The target is the ferrous iron transporter FeoA-like domain-containing protein from a Gammaproteobacteria bacterium.

Target sequence: MFTGVNERMSSHPLSDTPVGQKVRLVAISGGKQLSRRLLALGLTVGSELEVLHHRGRGVVVAKQGNRVALGKGIAEKIHAVKLD

Starting minibinder sequence: MSETKTYPVTYPDGRIATIDAVEIGDNLYDLKVELDGKTYYFTKKTDGRVKPKPNNPPISEKLLDKLDLMIDAVIVAIKRGDSPESKRLYFVD

The predicted pose of the binder on its target:
Amino acid sequence: MFTGVNERMSSHPLSDTPVGQKVRLVAISGGKQLSRRLLALGLTVGSELEVLHHRGRGVVVAKQGNRVALGKGIAEKIHAVKLD
Amino acid sequence: MSETKTYPVTYPDGRIATIDAVEIGDNLYDLKVELDGKTYYFTKKTDGRVKPKPNNPPISEKLLDKLDLMIDAVIVAIKRGDSPESKRLYFVD
Repeated sequence: MFTGVNERMSSHPLSDTPVGQKVRLVAISGGKQLSRRLLALGLTVGSELEVLHHRGRGVVVAKQGNRVALGKGIAEKIHAVKLD
Repeated sequence: MSETKTYPVTYPDGRIATIDAVEIGDNLYDLKVELDGKTYYFTKKTDGRVKPKPNNPPISEKLLDKLDLMIDAVIVAIKRGDSPESKRLYFVD
């Protein structure tokens, strides 16, 4: 069994995450500056959020009490796994 | 009588866009956006693309895409009953 490979293959960018899906962030691929900007809004690896809306490849997410609109260049770089 | 709802949208660097929204028909919104010292006016159906009104400052396609998503976030907040004070809106590009 190749569980490590399967786990990597099961993650997906937020831009491809269906509306209503709750997820945990597992990777941010946009470099230190993007990671810092997201951390300023409380978004880091391990954060749990829900996708509320898509506009093209941009997304709106809910994290606790806040809403964050993520442009397509951002949403494509944030990788997550499904929570249920 | 429709009331204008005002939503600040905050960037990570602290800049704020201000979006005034009023529902003027079935899922149709009239919008005023103040961003970077300029004011823009749009209409938007909830499931449609934002439509600029005449006499706006120039709007690049990149800016229009950003405003379209930002306005979607405001409409989502309105439909969920979010107040601007209790559920803050942020934008990252």

All structures and binding effects described here were predicted by computer, not measured in a laboratory.

The first mutant combined L89E and F91P in the binder's last strand, where Leu89 lay against the target's Arg67 and Phe91 against its Ala69. When introduced into this binder, the pair severely impaired predicted binding. No reliable complex emerged. This strand paired with a target strand through backbone hydrogen bonds, and proline may have distorted it, although Glu89 could share the blame.

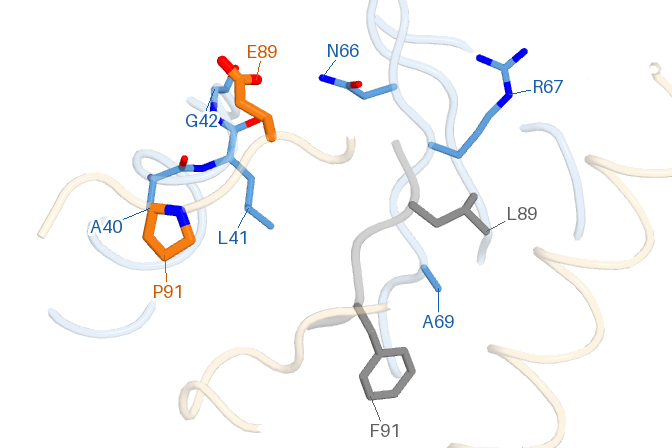
L89E and F91P, laid onto the parent's pose near target Arg67 and Ala69, with old side chains gray, new ones orange and target residues blue. The close-ups each come from a single predicted structure, whose polar contacts are dashed; the text goes by what most predictions agree on, which may be fewer bonds.

The next mutant carried P12A, A17T and F91L. Binder Pro12 rested on target Arg37, Ala17 made no lasting contact, and Phe91 covered target Ala69. Grafting these mutations onto the parent sequence improved its predicted grip, and all three were carried forward. Ala12 only grazed Arg37, Thr17 stayed off the interface, and Leu91 still covered Ala69. Binder Arg88 traded a hydrogen bond to target Asn66 for backbone pairing with Gly65, which perhaps secured the strand's beginning.

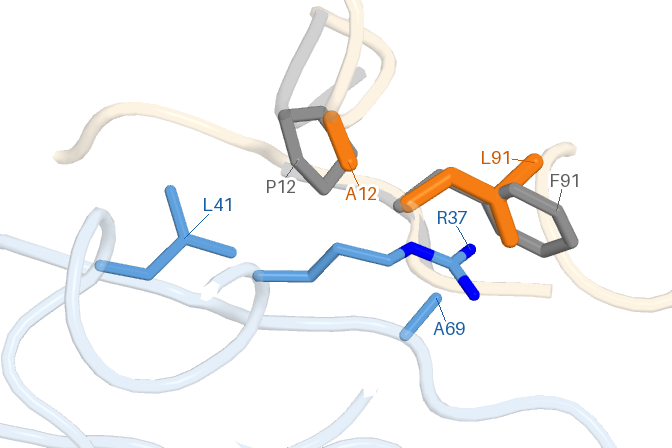
P12A and F91L beside target Arg37, Leu41 and Ala69.

S86T and V92I followed. Binder Ser86 brushed target Gly65, while Val92 sat among target Leu38, Leu70 and Ile74. In the model, this mutant behaved as an improved binder and became the parent sequence. Thr86 remained peripheral, but Ile92 kept the backbone bonds to target Ala69 and Gly71 and additionally reached Arg37 and Leu41. Its extra carbon probably filled the hydrophobic pocket between the target's helix and strand more completely, though V92I was not tested alone.

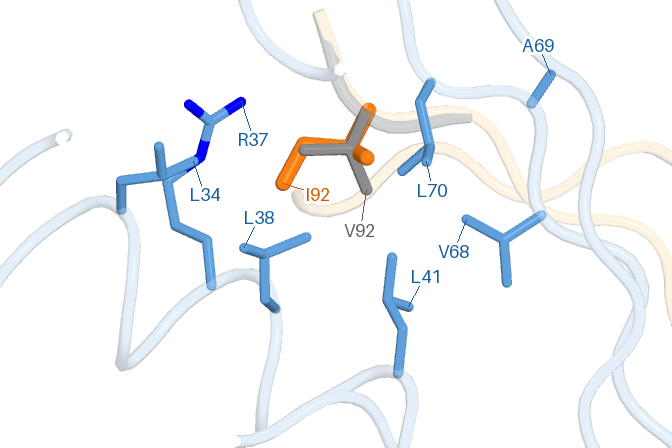
V92I among target Leu34, Arg37, Leu38, Leu41 and Leu70.

T46H and D93Y changed binder Thr46, which skimmed target Arg55, and the terminal Asp93, which had a backbone hydrogen bond with target Arg37. The mutant's affinity was estimated to be lower than that of the parent sequence, which was retained. His46 made no persistent contact, while Tyr93 kept the bond and leaned on target Gly71. Losing an acidic side chain near an arginine may have cost more than the ring gained.

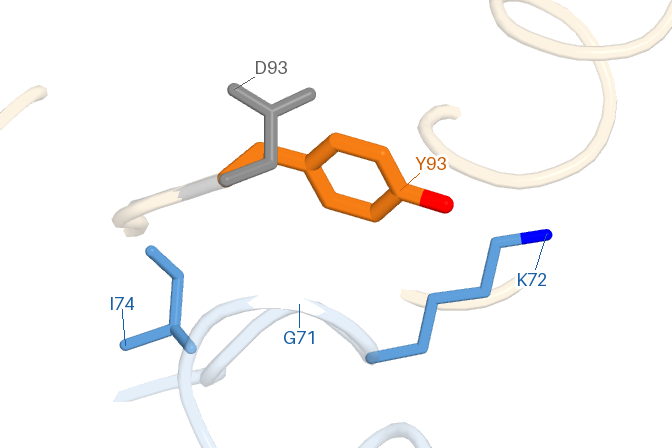
D93Y near target Gly71, Lys72 and Ile74.

The next pair was V76I and Y90H. Binder Val76, in the helix, touched target Leu52 and His53, and Tyr90 lay against target Leu41, Asn66 and Val68. Relative to the parent sequence, predicted affinity was lowered, and neither mutation was kept. Ile76 lost Leu52, whereas His90 held its neighbours and added a hydrogen bond to Asn66. That bond may have been poor compensation for placing a smaller, more polar ring against leucine and valine.

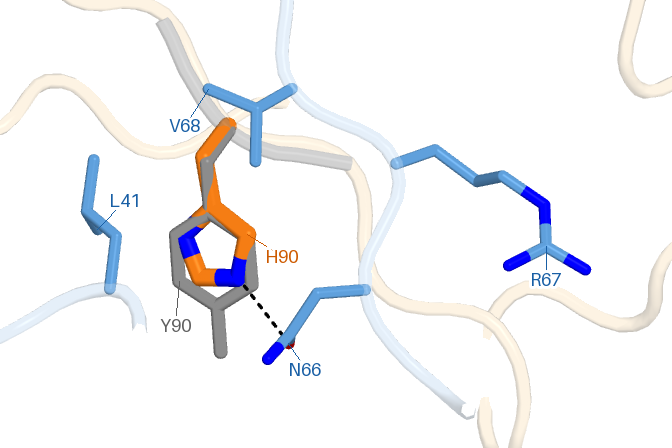
Y90H beside target Leu41, Asn66, Arg67 and Val68.

R88Y and D93E altered binder Arg88, whose backbone paired with target Gly65 and Arg67, and Asp93, bonded to target Arg37. Introducing them greatly impaired modelled binding, so they were dropped. Tyr88 lost the Gly65 pairing, Glu93 lost the Arg37 bond, and binder Ile92 also slipped off Arg37. The strand seemed to have loosened at both ends, even though position 93 remained acidic.

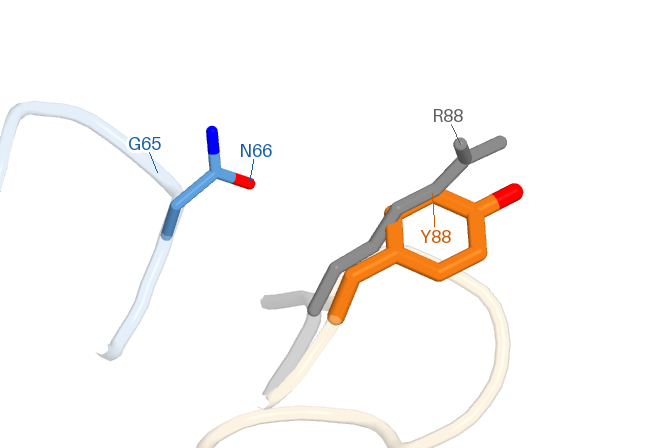
R88Y next to target Gly65 and Asn66.

T46W, G48D and L89G came together. Binder Thr46 lightly touched target Arg55, Gly48 formed a backbone hydrogen bond with it, and Leu89 rested on target Arg67. Grafting them onto the parent sequence loosened its predicted grip sharply, and they were discarded. Trp46 reached target His53 and bonded to Arg55, but Asp48 hardly met that arginine despite its opposite charge. Gly89 made only backbone bonds, to target Arg67 and Ala69. Glycine's flexibility and missing side chain plausibly weakened the strand.

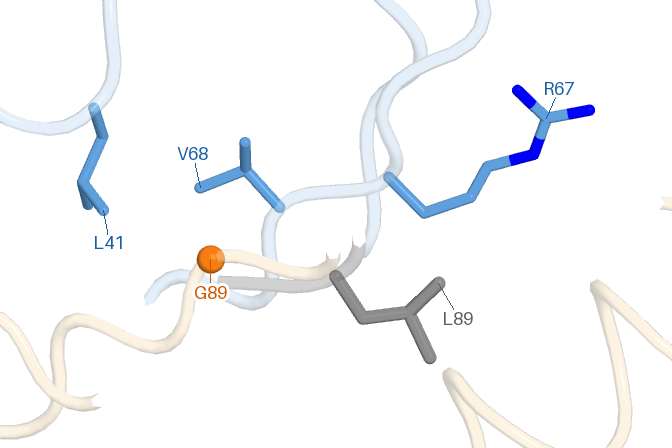
L89G near target Leu41, Arg67 and Val68, with the old binder laid onto the new pose.

Another mutant combined D47M, R88H and L91K. Binder Asp47 sat at the fringe of target Arg55, Arg88 paired with target Gly65 and Arg67, and Leu91 covered target Ala69. It behaved computationally as a badly compromised binder and was set aside. With no dependable binding geometry, the cause was uncertain, but a charged lysine over the nonpolar Ala69 was one suspect.

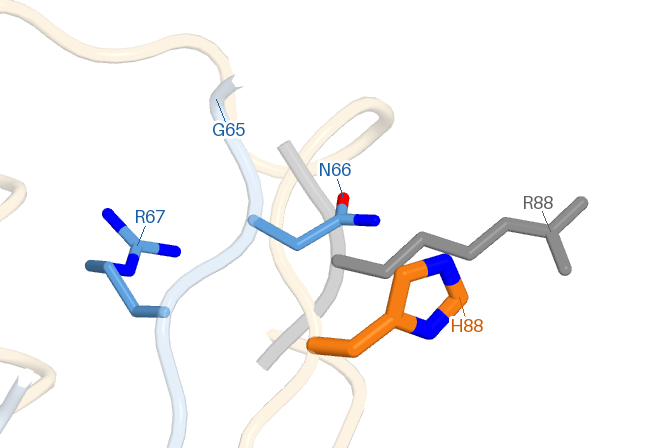
R88H near target Gly65, Asn66 and Arg67.

G48E, L69F and L89V replaced binder Gly48, bonded to target Arg55, Leu69, seated on target Gly58 and Ala69, and Leu89, lying along target Arg67. Affinity was estimated to be far lower than that of the parent sequence, which stayed in place. Phe69 spread onto target Arg55 and Leu70, but Glu48 lost contact and Val89 scarcely reached Arg67. Binder Asp72 also stopped resting against Arg55, so the larger ring may have disturbed the arginine's surroundings.

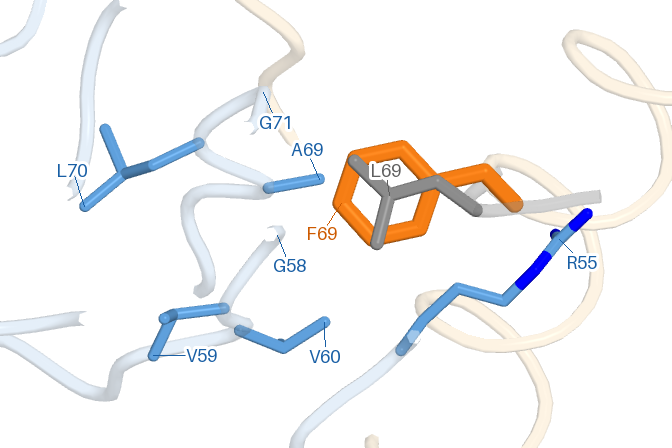
L69F among target Arg55, Gly58, Val60, Ala69 and Leu70.

Next came D82E and L91F, the latter restoring the starting residue. Binder Asp82 formed a salt bridge with target Arg67, and Leu91 touched target Ala69. Relative to the parent sequence, computed affinity was raised, and both mutations were adopted. Glu82 kept the salt bridge, possibly benefiting from its longer reach, while Phe91 extended across target Ala69 and Gly71. Such small residues leave a flat surface that suits an aromatic ring. This hinted that the earlier gain accompanying F91L owed more to its companion mutations.

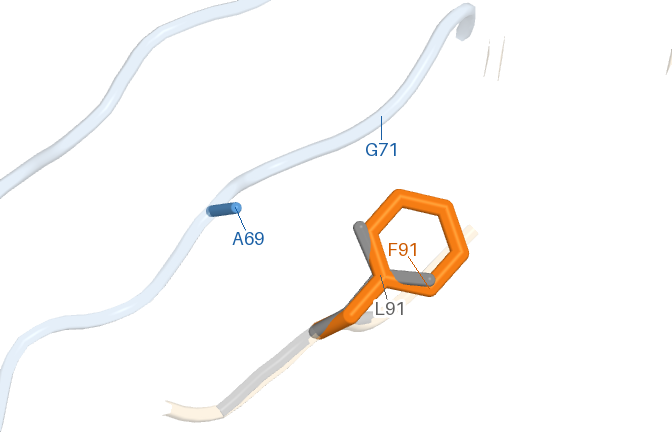
L91F over target Ala69 and Gly71.

G48Q and D72W both lay near target Arg55. Binder Gly48 hydrogen-bonded to it, and Asp72 formed a salt bridge with it as well as a hydrogen bond to target His53. When introduced, the pair strongly impaired predicted binding and was rejected. Gln48 preserved the backbone bond, and Trp72 still touched both target residues, but the aspartate's polar interactions were gone. Bulk apparently could not replace a well-placed negative charge.

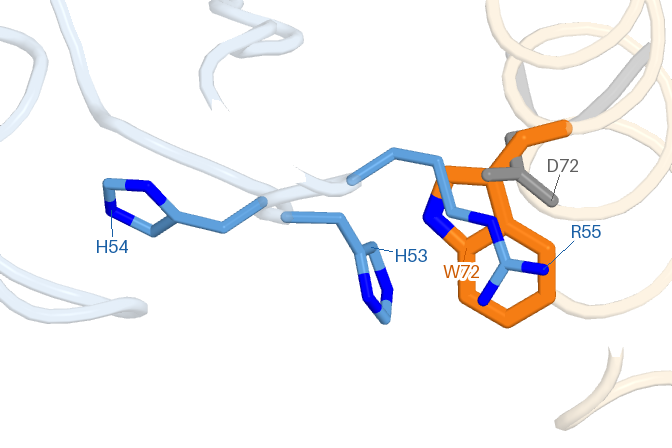
D72W beside target His53, His54 and Arg55.

K44F and R80K changed two positive binder residues that sat near like charges: Lys44 by target Arg55, and Arg80 by target Arg67 while touching Leu52. Grafting them onto the parent sequence loosened its modelled grip considerably, and neither was retained. Phe44 made no stable contact, and Lys80 still touched Leu52. Both apparent repulsions had disappeared, so the contacts did not explain the loss.

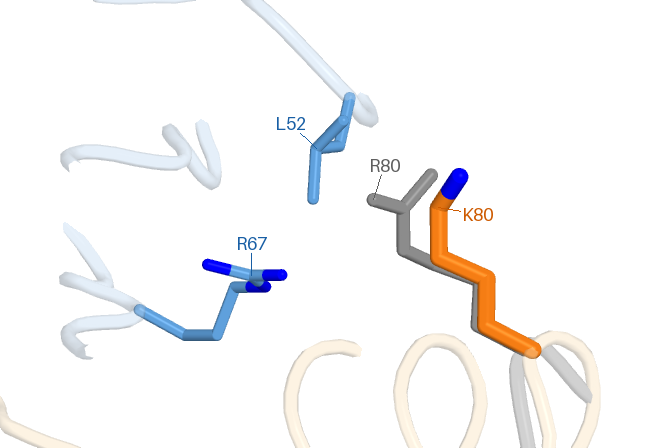
R80K near target Leu52 and Arg67.

The following mutant carried K87R and I92M. Binder Lys87 lay against target Gly65 and Arg67, and Ile92 filled the pocket of target Arg37, Leu38, Leu41 and Leu70. It was predicted to be a much poorer binder and was not pursued. Arg87 reproduced the lysine's contacts, including the nearby like charge, while Met92 exchanged Leu70 for target Ile74. Flexible methionine may have fitted less snugly than the branched residues, which also favor strands.

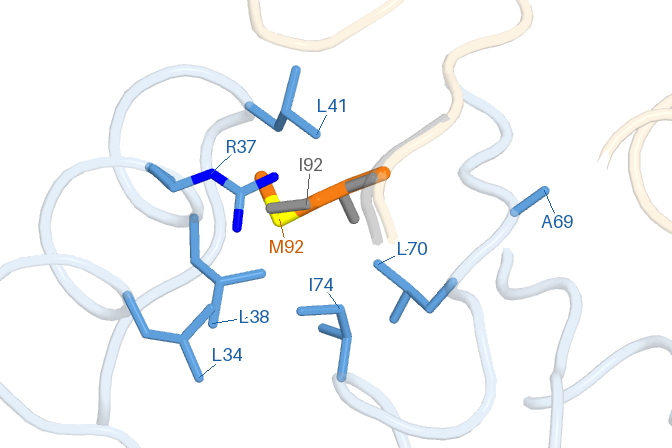
I92M among target Arg37, Leu38, Leu41, Leu70 and Ile74.

D72N, E82L and I92F replaced binder Asp72 and Glu82, the salt-bridge partners of target Arg55 and Arg67 respectively, and the pocket residue Ile92. Estimated affinity fell far below that of the parent sequence, which was kept. The mutant could not be placed on the target with confidence. Removing both charges or crowding the pocket with a ring could each have been responsible.

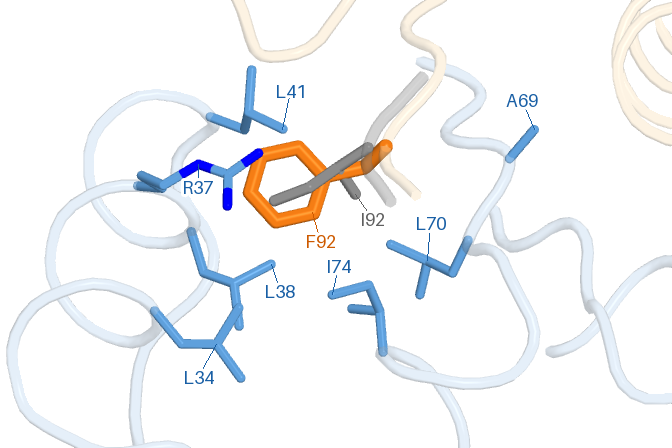
I92F near target Leu34, Leu38, Leu41, Leu70 and Ile74.

R88Q and F91T changed binder Arg88, paired with target Gly65 and Arg67, and Phe91, spread over target Ala69 and Gly71. Relative to the parent sequence, predicted affinity was greatly lowered, and both were abandoned. Gln88 gave up Gly65 for contact with target Asn66, and Thr91 hydrogen-bonded to the Ala69 backbone. The new polar contacts probably did not repay the lost aromatic cover and strand pairing.

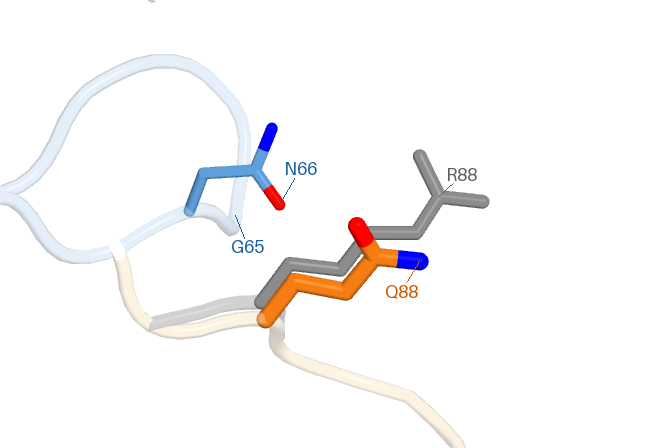
R88Q beside target Gly65 and Asn66.

A12M and F91Y enlarged binder Ala12, which grazed target Arg37 and Leu41, and Phe91, on target Ala69 and Gly71. Introducing them had no appreciable effect on predicted binding, so the parent sequence stood. Met12 settled against Arg37 and Leu41, and Tyr91 covered the same patch as phenylalanine. Unless opposing effects cancelled, the hydroxyl was tolerated and extra contact from position 12 added little.

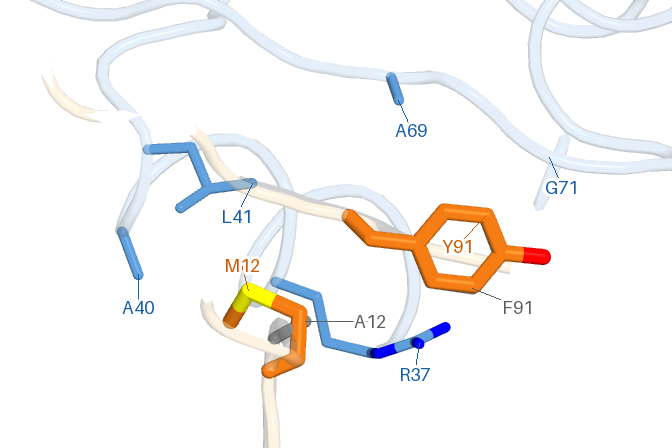
F91Y and A12M near target Arg37, Leu41, Ala69 and Gly71.

A12I, A73S and F91E altered binder Ala12, at the edge of target Arg37 and Leu41, Ala73, against target Val60, and Phe91, over target Ala69 and Gly71. The mutant behaved as a severely compromised binder in the model and was not kept. The binder shifted, bringing Ile12 to target Gln33 and Leu34, Ser73 to target Arg55, and Glu91 into a salt bridge with target Lys77. Binder Leu69 left target Gly58 and Ala69. Polar replacements at two nonpolar contacts likely undermined the original seating.

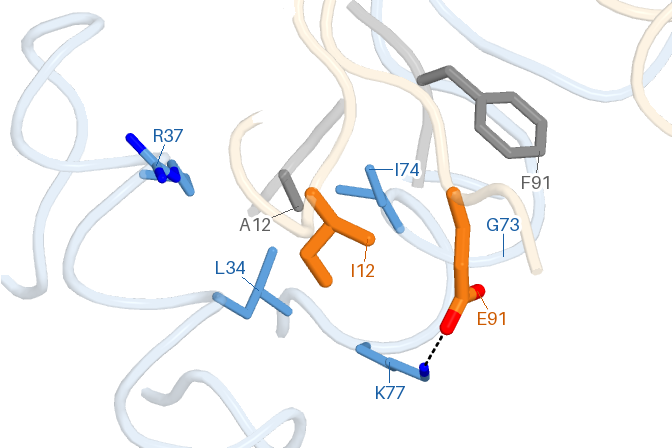
F91E and A12I near target Leu34, Arg37, Ile74 and Lys77, with the old binder laid onto the new pose.

The best design overall carried P12A, A17T, D82E, S86T and V92I, with Phe91 restored. It was predicted to bind far better than the starting design, through a confidently modelled interface.

Final sequence: MSETKTYPVTYADGRITTIDAVEIGDNLYDLKVELDGKTYYFTKKTDGRVKPKPNNPPISEKLLDKLDLMIDAVIVAIKRGESPETKRLYFID

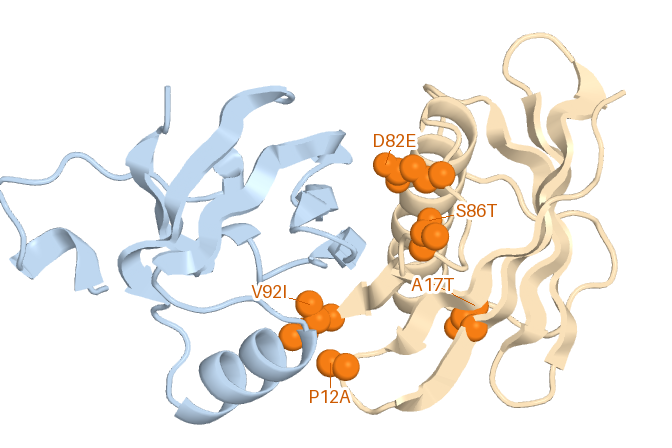
The final complex, with the target pale blue, the binder pale orange and side chains that differ from the start as orange spheres.

Because the mutations always came in groups, individual preferences remained inferences. The predictions favored an intact binder strand from Arg88 to Ile92, paired with the target's backbone between Gly65 and Gly71. Along it they favored leucine at 89 against target Arg67, tyrosine at 90 against Leu41 and Val68, an aromatic ring at 91 over Ala69 and Gly71, and isoleucine at 92 in the pocket of Leu38, Leu41 and Leu70, followed by Asp93 near Arg37.

Elsewhere, they favored acidic binder residues at 72 and 82 facing target Arg55 and Arg67, glycine at 48, and modest nonpolar side chains at 69, 73 and 76 against the target's sheet. They disfavored mutants with proline or glycine in the pairing strand, small polar or charged residues at 91, methionine or phenylalanine at 92, or a neutral residue at 72. Adding contacts or removing a nearby like charge did not reliably improve predicted binding.